The target is an addiction module antidote protein of the HigA family, from Thermodesulfobacteriota.

Target sequence: MSKLKPITPGEILLEEFLKPMGLSQYRLAKEVGVPAQRISEIVAGKRSITADTDLRLCKFFGLSNGYWLRAQAAHDTEVAERKMGRVLTKIKPWTTVMAQQSAENDALDQRAS

Starting antibody Fv, numbered sequentially along each chain: VH: EVQLQQSGPELVKPGASVKMSCKASGYTFTSYVIHWVKQKPGQGLEWIGYIYVGSFLLKYNEKFKGKATLTSDKSSSTAYMELSSLTSEDSAVYYCARYREDIYWGQGTLVTVSA VL: DIVMTQSPATLSVTPGDRVSLSCRASQSVIRSFHWYRQKSHESPRLLIKYVNELASGIPSRFSGSGSGSDFTLSINSVEPEDVGVYYCQNSILLIWTFGSGTKLEIK

Co-folded model of the target and the binder:
Amino acid sequence: MSKLKPITPGEILLEEFLKPMGLSQYRLAKEVGVPAQRISEIVAGKRSITADTDLRLCKFFGLSNGYWLRAQAAHDTEVAERKMGRVLTKIKPWTTVMAQQSAENDALDQRAS
Amino acid sequence: EVQLQQSGPELVKPGASVKMSCKASGYTFTSYVIHWVKQKPGQGLEWIGYIYVGSFLLKYNEKFKGKATLTSDKSSSTAYMELSSLTSEDSAVYYCARYREDIYWGQGTLVTVSA
Amino acid sequence: DIVMTQSPATLSVTPGDRVSLSCRASQSVIRSFHWYRQKSHESPRLLIKYVNELASGIPSRFSGSGSGSDFTLSINSVEPEDVGVYYCQNSILLIWTFGSGTKLEIK
Repeated sequence: MSKLKPITPGEILLEEFLKPMGLSQYRLAKEVGVPAQRISEIVAGKRSITADTDLRLCKFFGLSNGYWLRAQAAHDTEVAERKMGRVLTKIKPWTTVMAQQSAENDALDQRAS
Repeated sequence: EVQLQQSGPELVKPGASVKMSCKASGYTFTSYVIHWVKQKPGQGLEWIGYIYVGSFLLKYNEKFKGKATLTSDKSSSTAYMELSSLTSEDSAVYYCARYREDIYWGQGTLVTVSA
Repeated sequence: DIVMTQSPATLSVTPGDRVSLSCRASQSVIRSFHWYRQKSHESPRLLIKYVNELASGIPSRFSGSGSGSDFTLSINSVEPEDVGVYYCQNSILLIWTFGSGTKLEIK
């Protein structure tokens, strides 16, 4: 029943990397050369991942570049989708727009003949 | 209590493909990582890779690149693995395992490749 | 890549014996180290997580110890149900590697 809460890049970092490795946020910050507050805010979900931060973390953990940015995009897209239901239902796919335009053109052609 | 339910056994011919599933139940509040593991009869455990359910965050053991393809569907909490170009070397039990706080294993999917 | 080396390959014991199984990692895995038991025709079952933490539902006769690269699983009084293959596992950086296993047999 309950939906999975969208997970932030910071939660992934904490739960899947730092905790299993026994690595503190402070130690990570020192190893990747950033202020400790940057790491703590990312973990808390209060700071977005930049390309700079992504590259530093990917280098340190041996991940493909963009790993953390892709996690952020997935999270942000899901959060937006959960909020935008009514807005999105009002947007017609292009194929629907084209089908309606063709039906209008056909109706006008019948009247002209 | 977390349970991982895997799809049933598969009997397939060489050269074919097979796609198996791993569905979490009893799961709670956050997304999870699913690992896949191969075990040939009477042999040890061999890691295939992982996927973060609901995203394209994944990693393969280099040995299985081109053989295994991992996907997922977050709306159903299901992870999938497809094995391509099957040979007798692919005959094994394939496990999924969830890695979050604790580590939980599915019951395994037996794949038998037979001419 | 981290290599996990288990010893012995096979251990034959009598119920009530105290036994120790060894696993060495080729480099430090810090605390990303776990022990499993696999009974015949079953999936692996987590016994010990993060070196020395007993997994849920696992009897207290099981314990884990070690640090860095050398790890031990202890069973202080072996029971007949403990027959199976024991695997050590490293999970550092979400990359899983397993030892080759120690088969525990009852004499």

All structures and outcomes here are computed predictions, and none has been tested experimentally.

The first design makes heavy-chain p.Thr30Tyr + p.Ser31Glu + p.Phe56Trp, and predicted affinity is essentially unchanged. In CDR-H1, Tyr30 just reaches the target's Leu4, and Glu31 rests against its Ile7, which serine only brushed. In CDR-H2, Trp56 gives up a faint contact with target Arg70, and Tyr52 stops packing on Ile7. These small gains and losses may cancel, and the starting antibody remains the template.

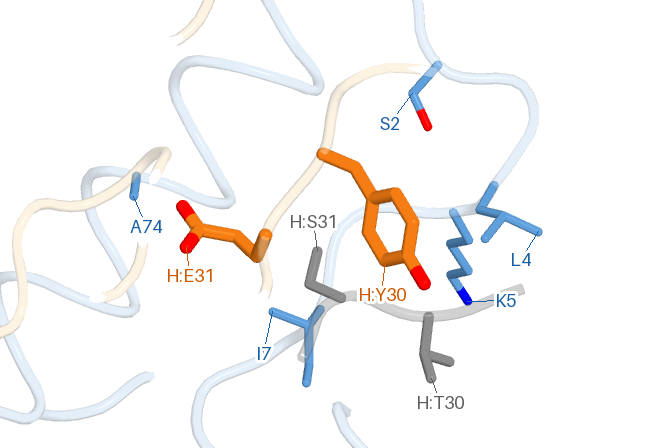
Heavy-chain p.Ser31Glu + p.Thr30Tyr near target Leu4, Lys5 and Ile7, with old side chains gray, new ones orange and target residues blue. Throughout, dashed lines are the polar contacts of just the one model drawn; the text counts only contacts that most of the models share.

With heavy-chain p.Ser55Tyr + light-chain p.Leu93Val, predicted affinity increases. Ser55 in CDR-H2 only grazed target Ala74. Tyrosine lays its ring against Ala71 and Ala74, whose small side chains leave room on the helix, and hydrogen-bonds to the target backbone at Ile7. In CDR-L3, Val93 keeps leucine's contacts with target Met21 and Phe61 and adds Phe17. Heavy-chain Phe56 and Lys59 also gain hydrogen bonds, to target Arg70 and the Gly62 backbone respectively. Either change could be responsible, and both enter the template.

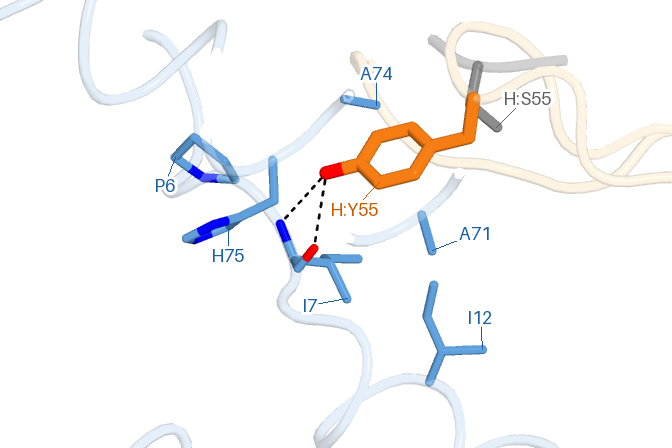
Heavy-chain p.Ser55Tyr among target Ile7, Ile12, Ala71 and Ala74.

Heavy-chain p.Ser31Met + p.Leu57Ile leaves predicted affinity about level. Met31 lies against target Ile7, as serine already does in this template. Ile57 keeps leucine's contacts with target Tyr67 and Ala71 but loses Arg70, while heavy-chain Tyr55 slips off Ala71. The extra hydrophobic bulk at 31 finds no new partner, and neither change is kept.

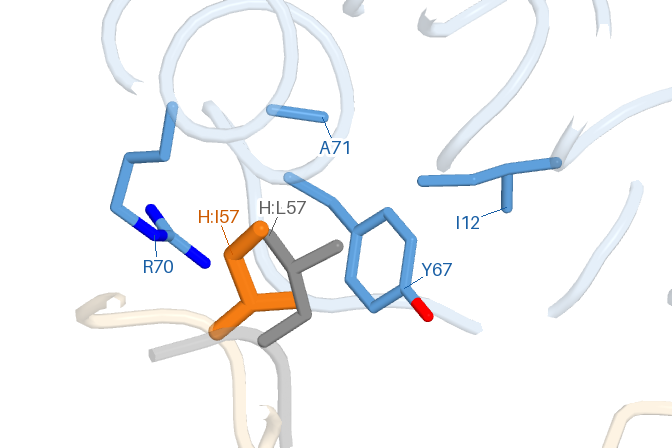
Heavy-chain p.Leu57Ile beside target Tyr67, Arg70 and Ala71.

Predicted affinity decreases sharply for heavy-chain p.Tyr55Pro + p.Leu57Ile with light-chain p.Ile92Leu. The complex cannot be modelled reliably, so only the old contacts offer clues. Ile57 has just been tolerated, and leucine is a conservative replacement for Ile92 against target Met21. Proline is the likeliest culprit, since it constrains CDR-H2 and removes the tyrosine that bridges target Ile7 and the helix.

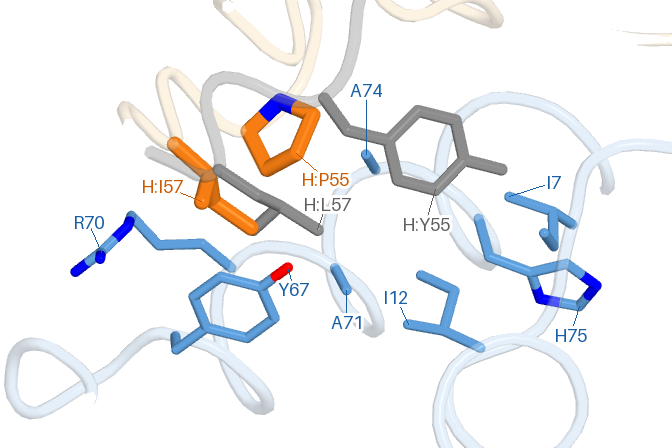
Heavy-chain p.Tyr55Pro + p.Leu57Ile near target Ile7, Tyr67, Ala71 and Ala74.

Next comes heavy-chain p.Thr30Arg + p.Tyr50Val with light-chain p.Ile92Phe, and predicted affinity decreases. Again the binding mode is uncertain. Thr30 had no stable contact to lose, but valine cannot make Tyr50's hydrogen bond to target Tyr67, and Phe92 needs more space beside target Met21. The missing hydrogen bond is a plausible cause, though it is not tested alone.

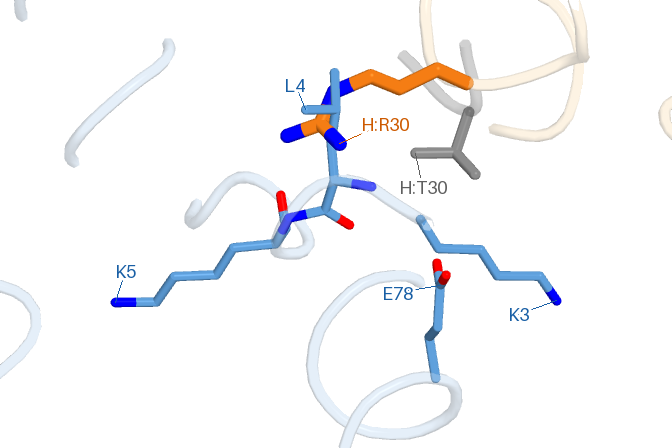
Heavy-chain p.Thr30Arg, overlaid on the template's pose, near target Lys3, Leu4 and Lys5.

Combining heavy-chain p.Tyr52Lys with light-chain p.Ser32Thr + p.Leu94Val makes predicted affinity decrease markedly, and no dependable placement emerges. In the template, Tyr52 skims target Ile7, Ile12 and Glu16, Ser32 hydrogen-bonds to the target's Pro20 backbone, and Leu94 rests on its Glu16 and Phe17. A lysine may be uncomfortable beside the two isoleucines, but the branched replacements in the light chain could also contribute.

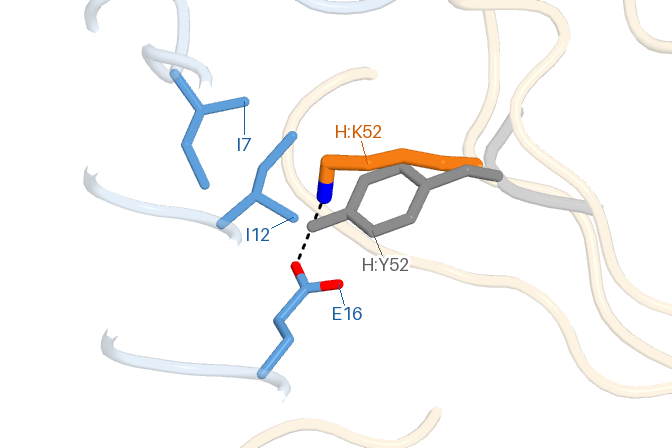
Heavy-chain p.Tyr52Lys facing target Ile7, Ile12 and Glu16.

Heavy-chain p.Ser31Trp + p.Tyr50Arg + p.Arg100Thr also brings a large decrease in predicted affinity, with no trustworthy structure. Tryptophan may crowd target Ile7, where serine sat, and Arg100 in CDR-H3 had no lasting contact in this template. This is another design that replaces Tyr50 and fares poorly, which adds circumstantial support for its hydrogen bond to target Tyr67.

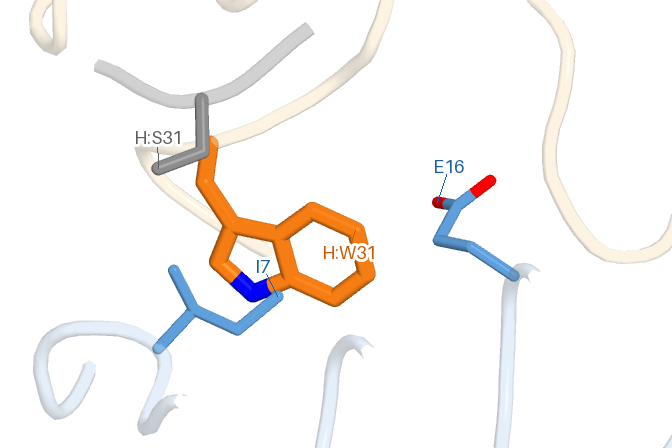
Heavy-chain p.Ser31Trp near target Ile7 and Glu16.

When heavy-chain p.Leu57Ile is paired with light-chain p.Val93Gly, predicted affinity decreases steeply and the pose is unresolved. Glycine removes the side chain lying against target Phe17, Met21 and Phe61, while isoleucine reshapes the contact with the Tyr67 helix. Since Ile57 was tolerated earlier, the cost may come from glycine in this particular setting, or from disturbing both patches together.

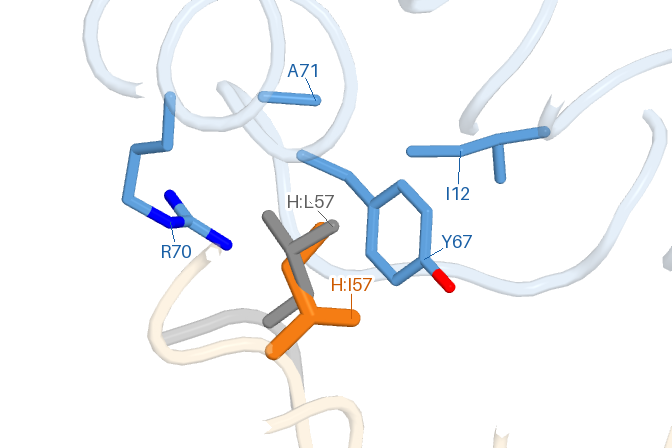
Heavy-chain p.Leu57Ile with target Ile12, Tyr67, Arg70 and Ala71.

For heavy-chain p.Gly54Arg with light-chain p.Ser91Tyr + p.Leu94Ala, predicted affinity increases. Gly54 made no contact, whereas arginine forms a salt bridge with target Glu78 and a hydrogen bond to the Leu4 backbone, despite the like charge of target Arg82 nearby. Heavy-chain framework Lys74 loses its own bridge to Glu78.

In CDR-L3, Tyr91 has no firm contact, and Ala94 keeps target Phe17 but releases Glu16. That glutamate now pairs with heavy-chain Arg100, perhaps because the smaller alanine makes room. Heavy-chain Tyr55 adds target His75, although the Phe56 hydrogen bond and light-chain Ile30's packing on target Met21 disappear. All three changes carry forward.

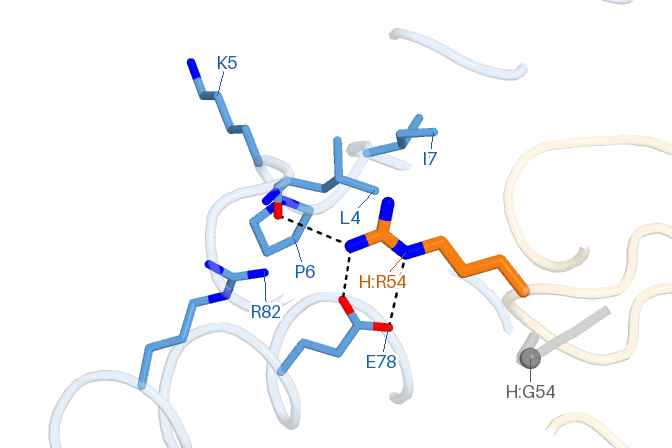
Heavy-chain p.Gly54Arg near target Leu4, Glu78 and Arg82.

Heavy-chain p.Tyr50Trp + p.Tyr55Trp causes a pronounced decrease in predicted affinity, and the antibody cannot be placed with confidence. Tyr50 was bonded to target Tyr67, and Tyr55 by now fits among target Ile7, Ile12, Ala71, Ala74 and His75 while bonding to the Ile7 backbone. Tryptophan is larger and lacks the hydroxyl, so aromatic character alone seems insufficient at one or both sites.

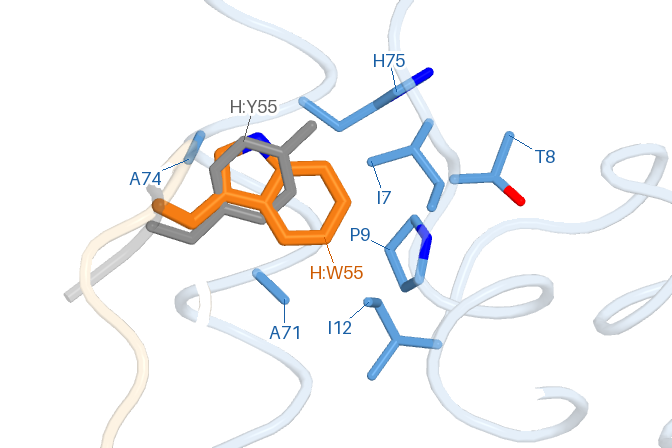
Heavy-chain p.Tyr55Trp among target Ile7, Ile12, Ala71, Ala74 and His75.

Predicted affinity increases with heavy-chain p.Val33Met and light-chain p.Ser32Tyr + p.Trp96Leu. The longer Met33 reaches target Glu16, which valine did not. In CDR-L1, Ser32 had retreated to a glancing contact with target Pro20; tyrosine covers both Pro20 and Lys19, a good match for an aromatic face. Position 96 stays out of contact, but light-chain Tyr91 now hydrogen-bonds to Glu16, while heavy-chain Arg54 loses its bond to target Leu4. The credit cannot be divided, and this design becomes the template.

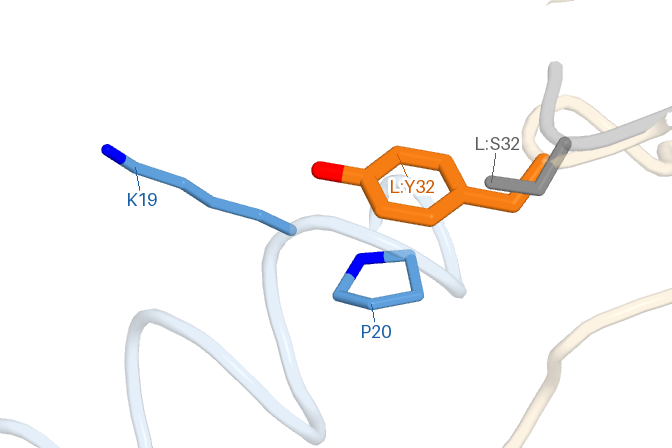
Light-chain p.Ser32Tyr beside target Lys19 and Pro20.

Introducing heavy-chain p.Glu101Gly with light-chain p.Ile30Thr + p.Ile92Tyr increases predicted affinity again. Ile30 had drifted out of contact, but threonine sits against target Pro20 and Met21 and hydrogen-bonds to the Pro20 backbone, which suits a small side chain with both a methyl and a hydroxyl. Tyr92 retains the Met21 contact. Neither residue at heavy-chain 101 touches the target, though neighboring Arg100 gains packing on target Glu15. All three are kept.

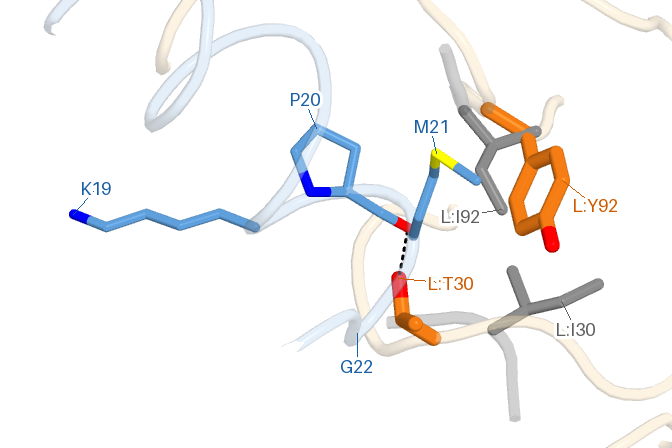
Light-chain p.Ile30Thr + p.Ile92Tyr near target Pro20 and Met21, with the old binder overlaid on the new pose.

With heavy-chain p.Tyr55Lys + light-chain p.Tyr32Asp, predicted affinity decreases greatly, and no convincing complex is found. Both changes swap a well-packed ring for a charge. Lysine probably suits the largely nonpolar site around target Ile12, Ala71 and Ala74 poorly. Aspartate might pair with target Lys19, but offers little to cover Pro20.

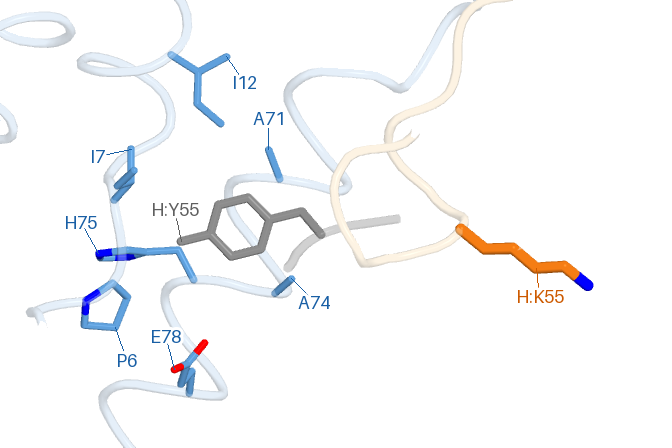
Heavy-chain p.Tyr55Lys, overlaid on the template's pose, near target Ile7, Ile12, Ala71 and Ala74.

Light-chain p.Thr30Ile + p.Tyr91Leu gives a large decrease in predicted affinity. Ile30 loses the bond to the target's Pro20 backbone and merely brushes Met21 and Gly22. Leu91 still lies on Pro20 but cannot hydrogen-bond to target Glu16. Two hydroxyls are gone along with their bonds, suggesting that hydrophobic contact alone is not enough here.

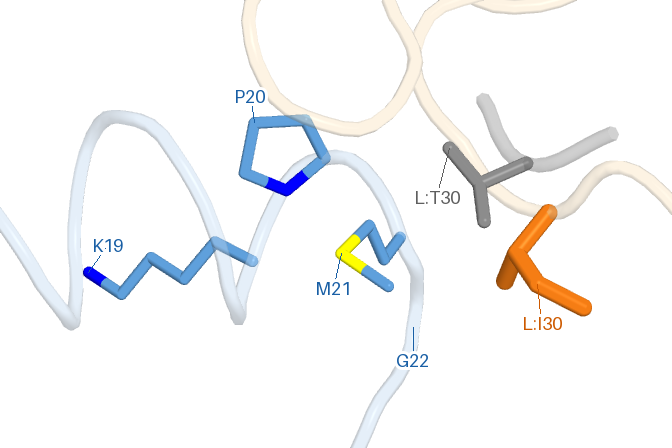
Light-chain p.Thr30Ile near target Pro20, Met21 and Gly22.

Predicted affinity likewise decreases heavily for light-chain p.Thr30Val + p.Tyr32Leu. Valine has nearly threonine's shape and packs against target Met21 and Gly22, but both the packing and the hydrogen bond at Pro20 are lost. Leu32 holds Pro20 and lets go of target Lys19, and heavy-chain Arg100 leaves target Glu15. The result again points to the Thr30 hydroxyl, although the missing ring may matter as much.

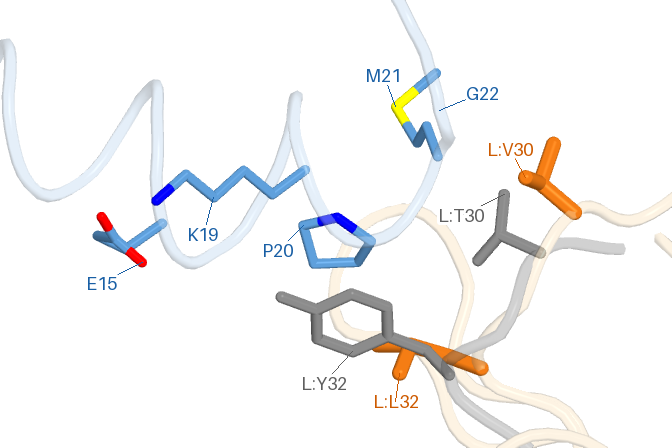
Light-chain p.Thr30Val + p.Tyr32Leu beside target Lys19, Pro20, Met21 and Gly22.

Heavy-chain p.Tyr55Ile + p.Arg100Lys with light-chain p.Tyr32Trp decreases predicted affinity. Ile55 keeps target Ala71 and Ala74 but loses Ile12, His75 and the bond to Ile7. Lys100, despite its charge, preserves neither arginine's salt bridge to target Glu16 nor its packing on Glu15. Trp32 keeps target Lys19 and Pro20 and adds a bond to the Lys19 backbone, though light-chain Thr30 packs less well. The heavy-chain losses probably dominate, and the template stands.

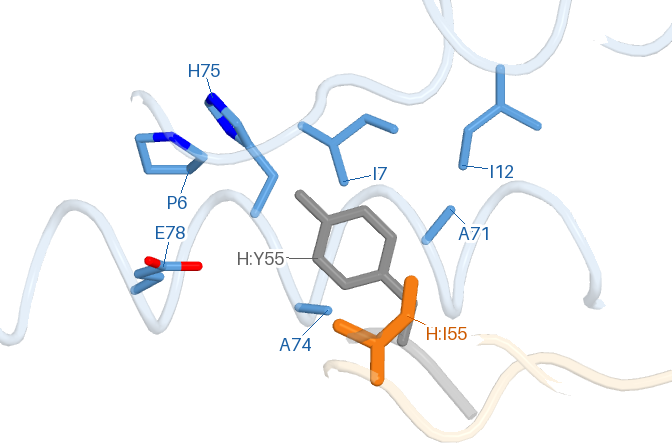
Heavy-chain p.Tyr55Ile among target Ile7, Ile12, Ala71, Ala74 and His75.

With heavy-chain p.Tyr99Asn + light-chain p.Val93Gly, predicted affinity increases. Tyr99 touched target Pro20 at the start but has no stable contact in this template, and neither does asparagine. Gly93 gives up valine's packing on target Phe17, Met21 and Phe61, only grazing the first two. The contacts do not explain the gain. The same glycine appeared in a much poorer design earlier, so its effect may depend on its surroundings, which have since changed considerably.

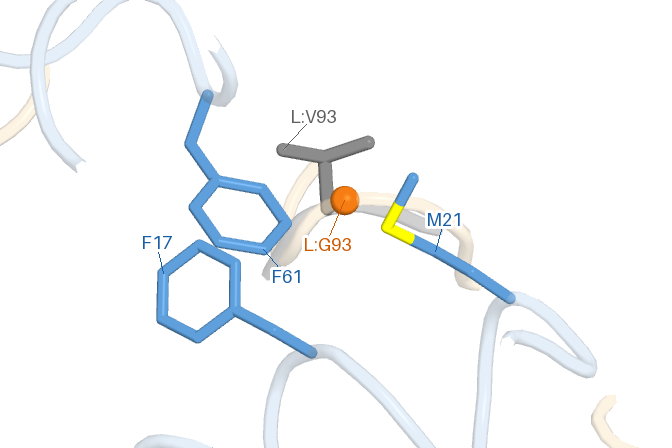
Light-chain p.Val93Gly near target Phe17, Met21 and Phe61.

This design is the best of the run, with a confidently modelled interface and far higher predicted affinity than the start.

Final sequence: VH: EVQLQQSGPELVKPGASVKMSCKASGYTFTSYMIHWVKQKPGQGLEWIGYIYVRYFLLKYNEKFKGKATLTSDKSSSTAYMELSSLTSEDSAVYYCARNRGDIYWGQGTLVTVSA VL: DIVMTQSPATLSVTPGDRVSLSCRASQSVTRYFHWYRQKSHESPRLLIKYVNELASGIPSRFSGSGSGSDFTLSINSVEPEDVGVYYCQNYYGAILTFGSGTKLEIK

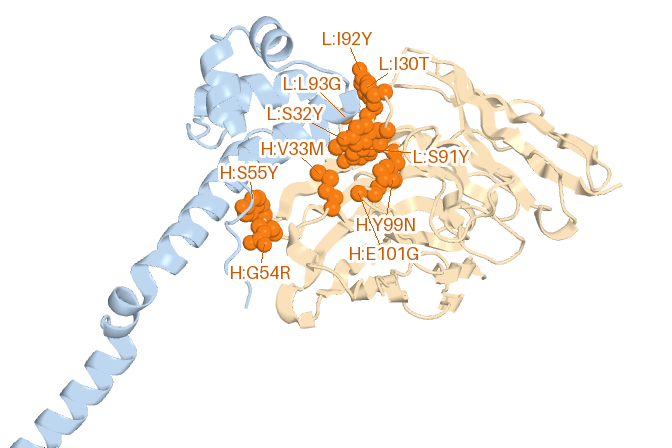
The final complex, with the target pale blue, the binder pale orange and side chains that differ from the start shown as orange spheres.

The predictions favor a binder that holds two neighboring patches, though no change is tested alone. On the first, heavy-chain Tyr55 fits among target Ile12, Ala71, Ala74 and His75 and bonds to the Ile7 backbone, while Tyr50 bonds to target Tyr67. Every design replacing either tyrosine has lower predicted affinity. Around them, heavy-chain Tyr52 and Leu57 supply nonpolar packing, Lys59 bonds to the target's Gly62 backbone, and Arg54 pairs with its Glu78.

On the second patch, target Glu16 takes a salt bridge from heavy-chain Arg100, packing from heavy-chain Met33 and a hydrogen bond from light-chain Tyr91. The target's Lys19, Pro20 and Met21 favor aromatic cover from light-chain 32 and 92, with a small hydroxyl-bearing residue at light-chain 30 for the Pro20 backbone. A small light-chain Ala94 suffices against target Phe17, and light-chain 93 need not have a side chain in the final setting.

The predictions argue against trading the well-packed rings for charged or aliphatic residues, against dropping hydroxyls that make hydrogen bonds, and against assuming that tryptophan can stand in for the heavy-chain tyrosines or lysine for Arg100. Extra bulk at heavy-chain 30 and 31 brings no evident benefit.